A binder for this site on the DUF4440 domain-containing protein from Proteus faces a mixed surface. Greasy side chains lie among acidic and polar ones, so it must cover the former without stranding the latter away from water or a bonding partner. All structures and binding effects here come from computation rather than experiment.

Target sequence: MKILFDKLIEKEKTLHSETNRKNTDILVNLLHDDFIEICRSGVSVNKMETINSLTLENCRINIYSENYHCSYLNNDTVLLTYISYQLENKKKIKITYRSSIWIKNKEHHWQLRFHQGTAKNDA

Starting minibinder, 94 residues: GLLKLLKKFLKKMSKALKKLKKAVKKGAPRKTIRRAARKFQRIRYEQILAVKANKKAVAKASKAEKRVLRRIGRRFAAAGKIAEKYGLLRDARD

A model of the two together, with the target as the first chain:
Amino acid sequence: MKILFDKLIEKEKTLHSETNRKNTDILVNLLHDDFIEICRSGVSVNKMETINSLTLENCRINIYSENYHCSYLNNDTVLLTYISYQLENKKKIKITYRSSIWIKNKEHHWQLRFHQGTAKNDA
Amino acid sequence: GLLKLLKKFLKKMSKALKKLKKAVKKGAPRKTIRRAARKFQRIRYEQILAVKANKKAVAKASKAEKRVLRRIGRRFAAAGKIAEKYGLLRDARD
């Protein structure tokens, strides 16, 4: 199952990528129709709101991620956790603990069902 | 066909963008500008779904269809600049 976990990490990073954020077909396919995110700001957004926000060309933000951990909750459900951050003058800023739930749909494609970011204290 | 569908969305998006720009020019309350921006966003989402439903035809789009798609893109970009100016975007970092 390491191959699947690596694929899910790549899909998660696709959602971070500016180039892929402009590809609406990829975003619509990656997000489950019932997708919910609780943002690090405390705002809750659904699939429509997320796609509209991610496809805007308003600014370039480089999001880095590390310390990925993946585990099966069942055969069709994976919990993915990691840490993300941005860089400002070589310093990590906006350090965020992130949790994602990926689920396999009826067509055997994996889709992001849930995402939550929690800001690290003093981050 | 695809051209007629794309022209329909271009017309809807242009009308919604015009209303959004008018609200900004008039100095409307932020709440009113947010409502106009959300109306544009709904039409944009419908257009995204329509393009997805017609993926093969879009991949083989004619010159005319590609021109309409570029015009749609310009409307989206313009609405996005307004949304950014008024703090109406969710934080992309989340």
């Amino acid at each position: 199952m390491k191959i699947l976990f690596d694929k899910l990490i790549e899909k998660e990073k696709t959602l971070h990528s500016e180039t892929n954020r402009k590809n609406t077909d990829i975003l619509v396919n990656l997000l489950h129709d019932d997708f919910i995110e609780i943002c690090r700001s405390g705002v809750s957004v659904n699939k429509m709101e997320t796609i509209n926000s991610l496809t805007l060309e308003n600014c370039r933000i480089n999001i880095y991620s590390e310390n990925y951990h993946c585990s099966y909750l069942n055969n069709d459900t994976v919990l993915l956790t990691y840490i993300s951050y941005q860089l400002e003058n070589k310093k990590k800023i906006k350090i965020t603990y992130r949790s994602s739930i990926w689920i396999k749909n009826k067509e055997h494609h994996w889709q992001l069902r849930f995402h939550q970011g929690t800001a690290k204290n003093d981050a | 066909g695809l051209l007629k569908l794309l022209k329909k969305f271009l017309k809807k998006m242009s009308k919604a963008l015009k209303k959004l720009k008018k609200a900004v020019k008039k100095g409307a309350p932020r709440k009113t500008i947010r409502r106009a921006a959300r109306k544009f966003q709904r039409i944009r989402y419908e257009q995204i779904l329509a393009v997805k439903a017609n993926k093969k035809a879009v991949a083989k789009a004619s010159k005319a269809e590609k021109r309409v798609l570029r015009r749609i893109g310009r409307r989206f970009a313009a609405a996005g600049k307004i949304a950014e100016k008024y703090g109406l975007l969710r934080d992309a970092r989340d």

The starting design, our initial lead, meets the target through its second and third helices and its tail loop. Every change is made in the binder, and each variant is built on and compared with the current lead.

Problem 1. Ile48 in helix 2 rests on target Thr24, while Arg90 in the tail forms a salt bridge with target Glu37. Is the Ile48Phe/Arg90Ser variant predicted to be the better binder?

Solution. No, it is predicted comparable, and the lead stands. The binder shifts: Phe48 spreads over target Thr24, Asp25 and Val28, and Ser90 hydrogen-bonds to target Ser53. These gains may offset lost salt bridges to target Glu37 and Asp25.

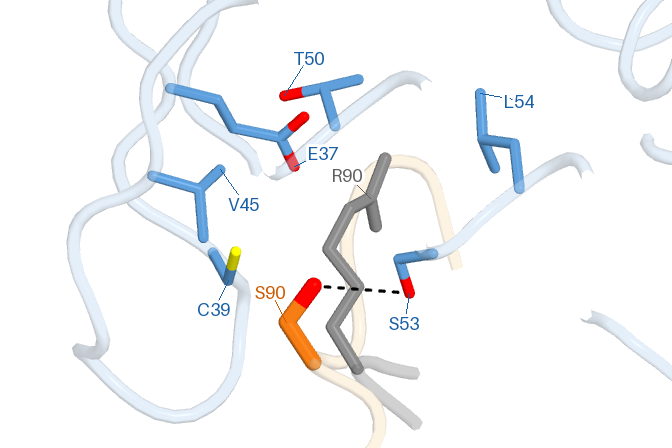
Arg90Ser near target Glu37, Val45 and Ser53, with the old side chain gray, the new one orange and target residues blue. These views use one predicted model apiece and draw its polar contacts as dashes; the text goes by what most predictions agree on, which may be fewer bonds.

Problem 2. Tyr45 in helix 2 lies against target Met48 and Ile51, and Leu89 in the tail grazes target Leu56. Might Tyr45Leu/Leu89Gln be expected to bind more poorly?

Solution. Yes, poorer binding is expected. No reliable placement emerges, so there are no new contacts to read. Losing the aromatic ring is a plausible cause, though the changes are not separated.

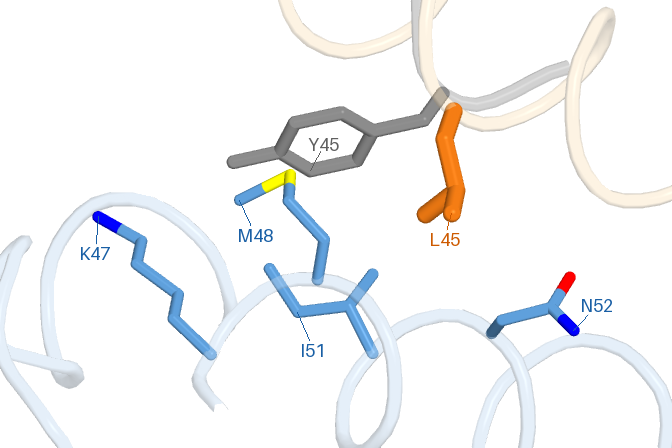
Tyr45Leu with target Lys47, Met48, Ile51 and Asn52.

Problem 3. Arg44 in helix 2 only brushes target Asn52 and Thr55, and Ala79 in helix 3 has no lasting contact. I need a binder at least as good as the current lead. Does Arg44Asn/Ala79Phe clear that bar?

Solution. Yes, it is predicted to surpass it by far, and becomes the lead. The binder repositions, with Asn44 hydrogen-bonding to target Asn52 and Phe79 covering target Leu56. A matched polar pair and added hydrophobic burial could both help, but neither can be credited alone.

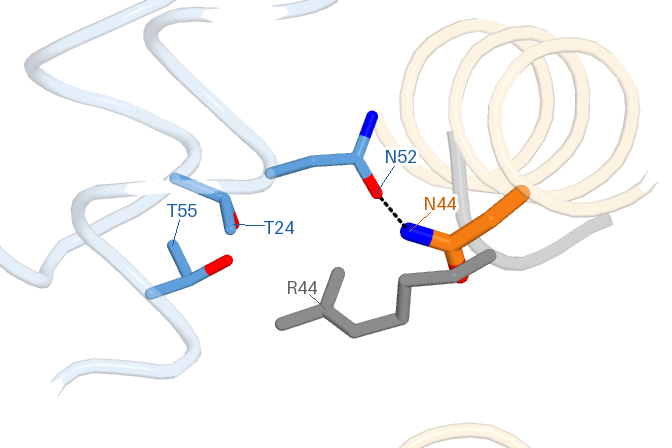
Arg44Asn with target Thr24, Asn52 and Thr55.

Problem 4. Tyr45 now contacts target Lys47, Met48 and Ile51. Is Tyr45Met predicted to be the better binder?

Solution. No, it is predicted far worse. Again the binder finds no dependable position. This single change suggests that a flexible hydrophobic chain cannot replace tyrosine's broad, rigid ring against this target helix.

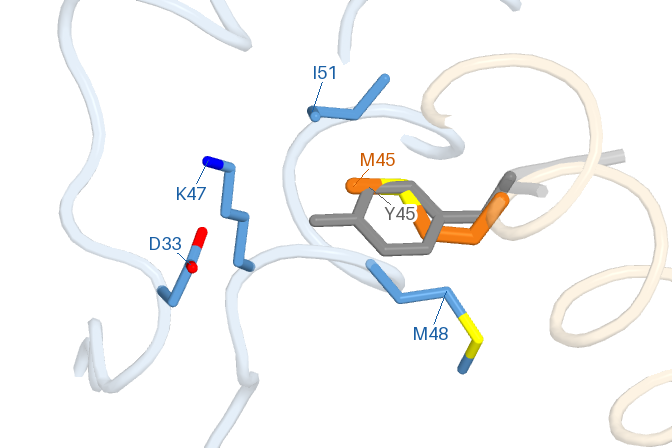
Tyr45Met with target Lys47, Met48 and Ile51.

Problem 5. In the current lead, tail residue Arg93 pairs with target Glu12, hydrogen-bonds to target His16 and Tyr82, and lies against target Leu15, Leu54 and His115. Might Arg93Lys be expected to bind more poorly?

Solution. Yes, poorer binding is expected. Lys93 leaves that pocket and merely skims target Arg40, Gln86, Lys94 and Arg98. Positive charge alone seems insufficient; arginine's flat guanidinium group can donate hydrogen bonds across a wider span.

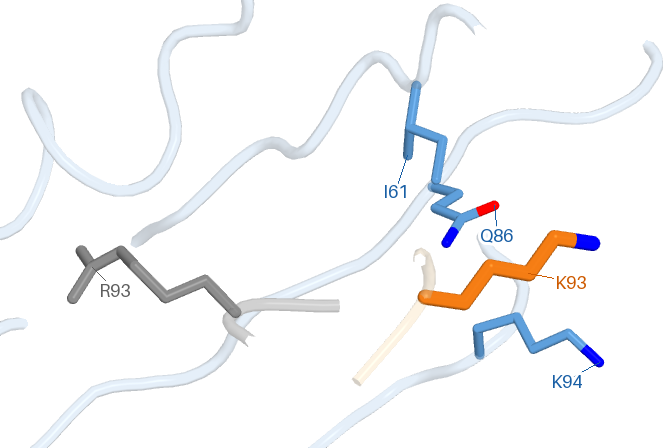
Arg93Lys, with the old binder overlaid on the new pose, near target Ile61, Gln86 and Lys94.

Problem 6. Phe76 in helix 3 sits on target Thr55 and Leu56. Does Phe76Ala give a binder at least as good as the current lead?

Solution. Yes, it is predicted to match the lead, which is kept. Ala76 makes little contact, but the binder shifts, bringing Asn44 onto target Leu56 and Ile48 onto target Thr55. These neighbours may compensate for the missing ring.

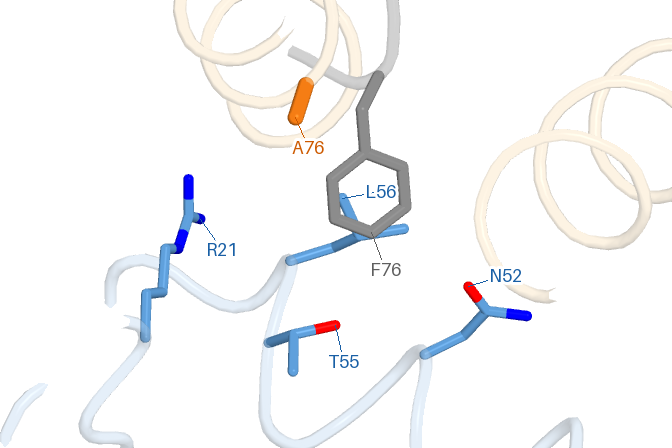
Phe76Ala with target Arg21, Asn52, Thr55 and Leu56.

Problem 7. Arg38 in helix 2 touches target Met48 and pairs with target Glu49, while Tyr45 covers the same target helix. Is Arg38Leu/Tyr45Leu predicted to be the better binder?

Solution. No, it is predicted far worse, with no trustworthy arrangement of the complex. Given the earlier replacements of Tyr45, its loss is probably enough to explain this.

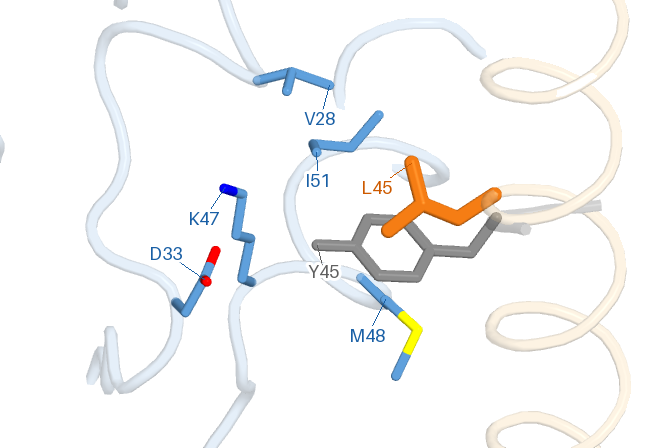
Tyr45Leu with target Val28, Lys47, Met48 and Ile51.

Problem 8. Asp91 in the tail makes only glancing contact with target Cys39 and Ser53. Might Asp91Arg be expected to bind more poorly?

Solution. No; it is expected to bind better, and becomes the lead. Arg91 stays peripheral, now also grazing target Glu57 and Ile61, while binder Arg93 settles against target His16. The contacts explain little, though positive charge may suit the nearby acidic surface.

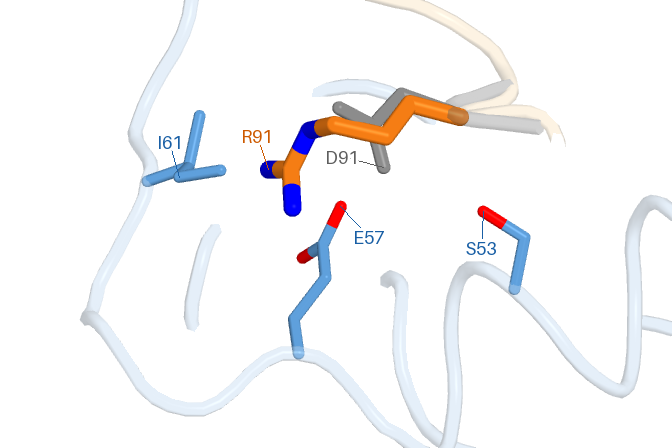
Asp91Arg with target Ser53, Glu57 and Ile61.

Problem 9. Asn44 hydrogen-bonds to target Asn52, and Arg93 occupies the pocket by target Glu12. I need to at least equal the current lead. Does Asn44Met/Arg93Lys clear that bar?

Solution. No, it is predicted to fall short. Met44 trades the hydrogen bond for packing against target Asn52, Thr55 and Leu56. Lys93 again leaves the pocket, pairing with target Glu57 instead. Since Arg93Lys was unfavorable alone, methionine's effect remains unclear.

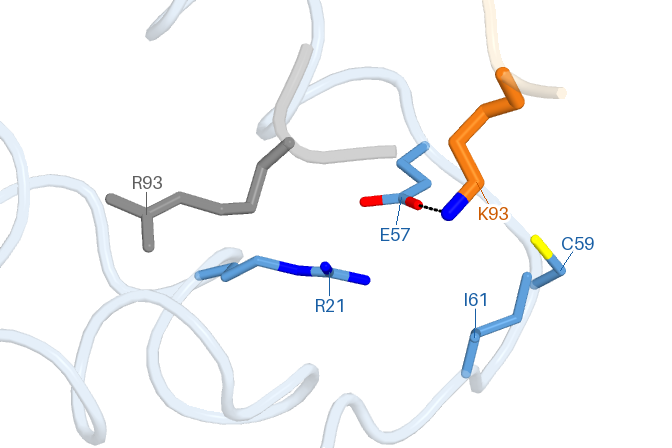
Arg93Lys, with the old binder overlaid on the new pose, near target Arg21, Glu57 and Ile61.

Problem 10. Lys52 in helix 2 forms a salt bridge with target Asp25, touches target Val28 and hydrogen-bonds to target Asn29. Is Lys52Val predicted to be the better binder?

Solution. Yes, it is predicted better, and becomes the lead. Val52 nestles against target Asp25 and Val28, binder Lys55 takes over the salt bridge, and binder Ile48 reaches target Ile51. A compact hydrophobic group may fit well here because a neighbour can supply the charge.

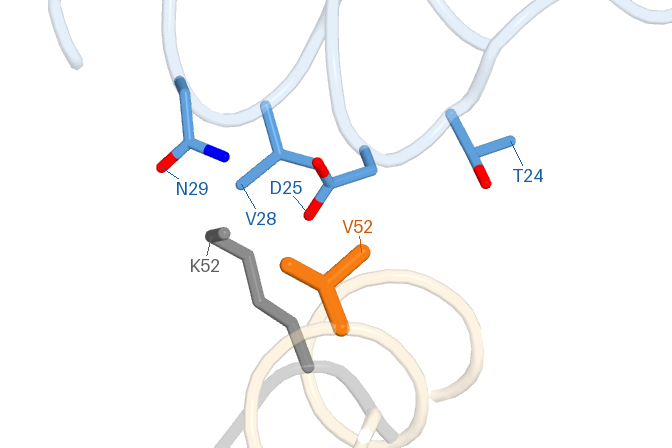
Lys52Val with target Thr24, Asp25, Val28 and Asn29.

Problem 11. Val52 meets target Asp25 and Val28, while Arg93 bonds to target Glu12, His16, Tyr82 and His115. Might Val52Ile/Arg93Glu be expected to bind more poorly?

Solution. Yes, poorer binding is expected. Ile52 adds contact with target Thr24, but Glu93 abandons the pocket to pair with target Arg40. The charge reversal is the likelier cause, since target Glu12 would repel a carboxylate.

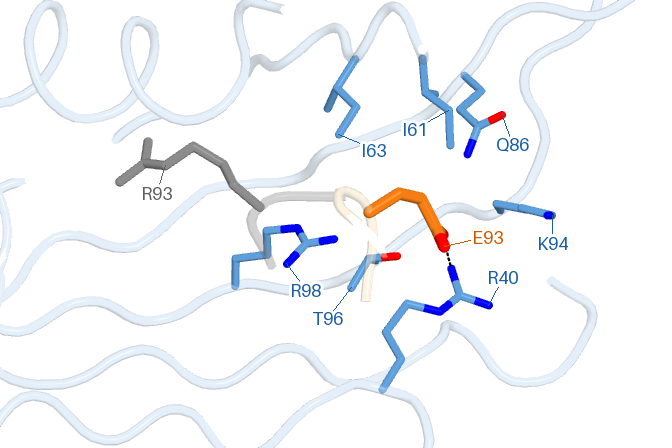
Arg93Glu, with the old binder overlaid on the new pose, near target Arg40, Lys94 and Arg98.

Problem 12. Ala92 in the tail touches target Thr50 and makes a backbone hydrogen bond to target Ser53. Does Ala92Phe give a binder at least as good as the current lead?

Solution. No, its predicted binding falls short. The ring reaches target Leu15, Phe35, Glu37 and Leu54, but binder Glu84 and Arg90 lose hydrogen bonds, and binder Phe76 leaves target Thr55. Accommodating the bulk apparently costs more than it returns.

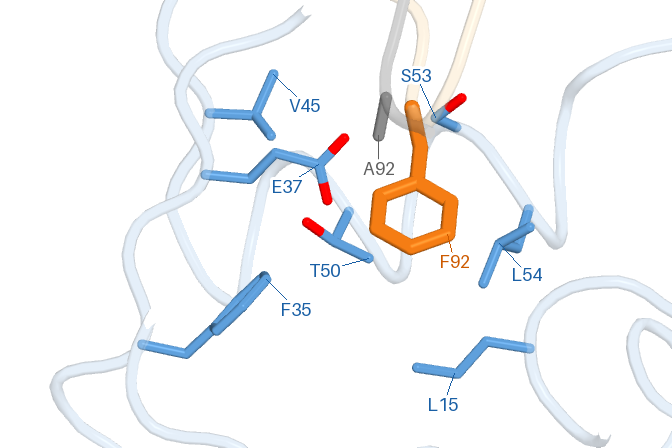
Ala92Phe with target Leu15, Phe35, Glu37, Thr50 and Leu54.

Problem 13. The same Ala92, beside target Thr50 and Ser53, changes to leucine. Is Ala92Leu predicted to be the better binder?

Solution. No, it is predicted worse. Leu92 packs much as phenylalanine did but loses the backbone bond to target Ser53, and binder Arg93 loses its backbone bond to target Arg21. Both larger side chains seem to disturb contacts around them.

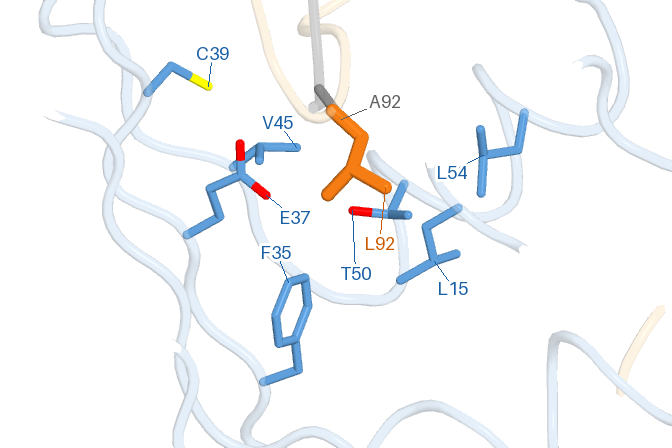
Ala92Leu with target Leu15, Phe35, Glu37, Thr50 and Leu54.

Problem 14. Arg38 forms a salt bridge with target Glu49. Might Arg38Ala be expected to bind more poorly?

Solution. No; predicted binding is similar, and the lead stays. Ala38 has no persistent contact. The bridge probably contributes little, as is common where water competes for both charges.

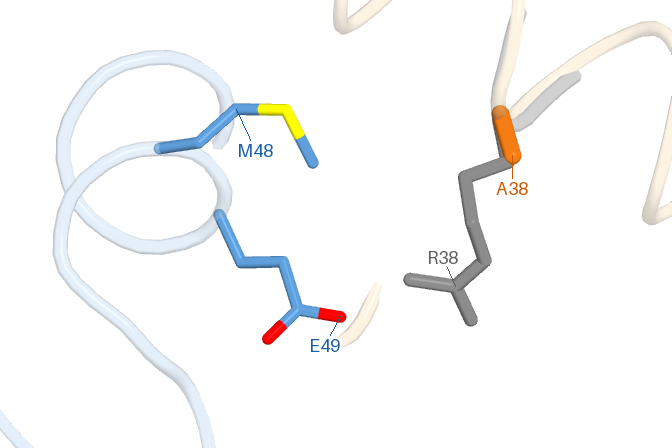
Arg38Ala with target Met48 and Glu49.

Problem 15. Arg38, still paired with target Glu49, changes to lysine. I need to at least equal the current lead. Does Arg38Lys clear that bar?

Solution. Yes, it is predicted to match the lead, without replacing it. Lys38 keeps the salt bridge. Together with the alanine result, this suggests a tolerant position.

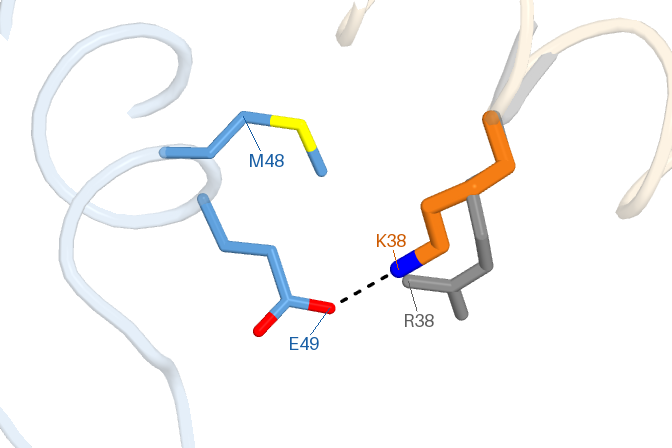
Arg38Lys with target Met48 and Glu49.

Problem 16. The terminal Asp94 lies near the like-charged target Glu37, while touching target Arg40 and hydrogen-bonding to its backbone. Is Asp94Phe predicted to be the better binder?

Solution. No, it is predicted worse. Phe94 moves against target Lys94 and bonds through its backbone to target Gln86 and Arg98, while binder Arg93 loses packing with target His16. Aspartate's hold on the target loop may outweigh the repulsion.

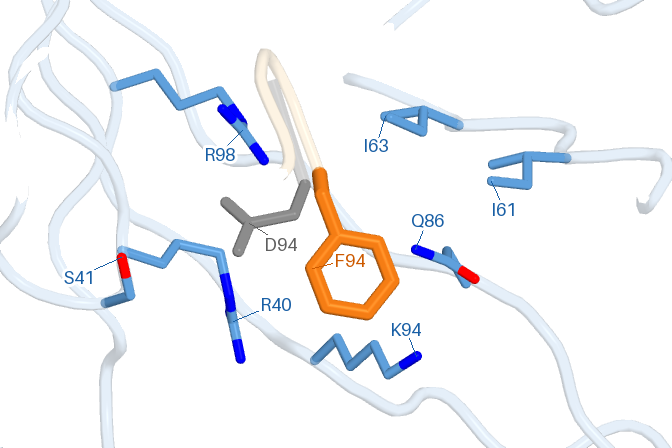
Asp94Phe with target Arg40, Gln86, Lys94 and Arg98.

Problem 17. Arg30 in helix 2 has no sustained contact with the target. Might Arg30Lys be expected to bind more poorly?

Solution. No; similar binding is expected, and the lead is unchanged. Lys30 also stays off the interface, so this charge-preserving change presumably alters little.

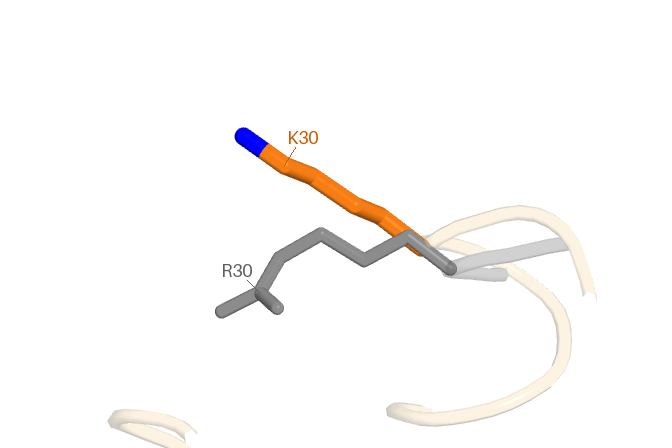
Arg30Lys, with no target residue close enough to draw.

The best design overall is the variant from Problem 10, carrying Arg44Asn, Lys52Val, Ala79Phe and Asp91Arg. It is predicted to bind far better than the start, and its interface is modelled with confidence.

Final sequence: GLLKLLKKFLKKMSKALKKLKKAVKKGAPRKTIRRAARKFQRINYEQILAVVANKKAVAKASKAEKRVLRRIGRRFAAFGKIAEKYGLLRRARD

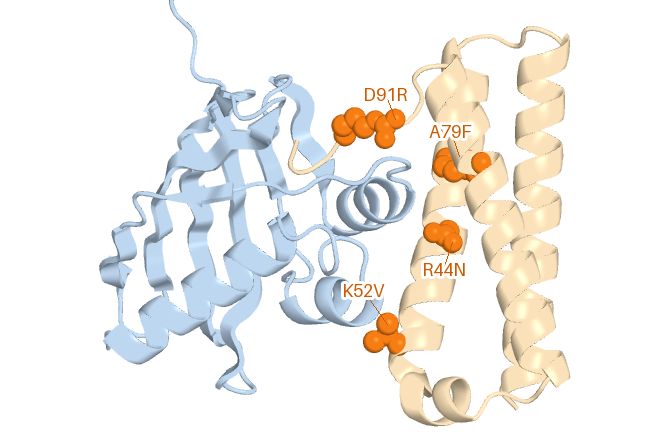
The final complex, with the target pale blue, the binder pale orange and side chains that differ from the start as orange spheres.

Against this target, the predictions favor two binder anchors: Tyr45 on the helix bearing target Met48 and Ile51, and Arg93 in the pocket formed by target Glu12, His16, Tyr82 and His115. Around these, they favor Asn44 and Phe79 together, compact Val52 beside target Val28, and arginine over aspartate at binder position 91. The tail fares best with small Ala92 and hydrogen-bonding Asp94, while binder positions 30, 38 and 76 tolerate the changes tried. The predictions argue against replacing either anchor, even with a chemically related residue, and against bulky hydrophobic groups at binder positions 92 and 94, even when they bring new contacts.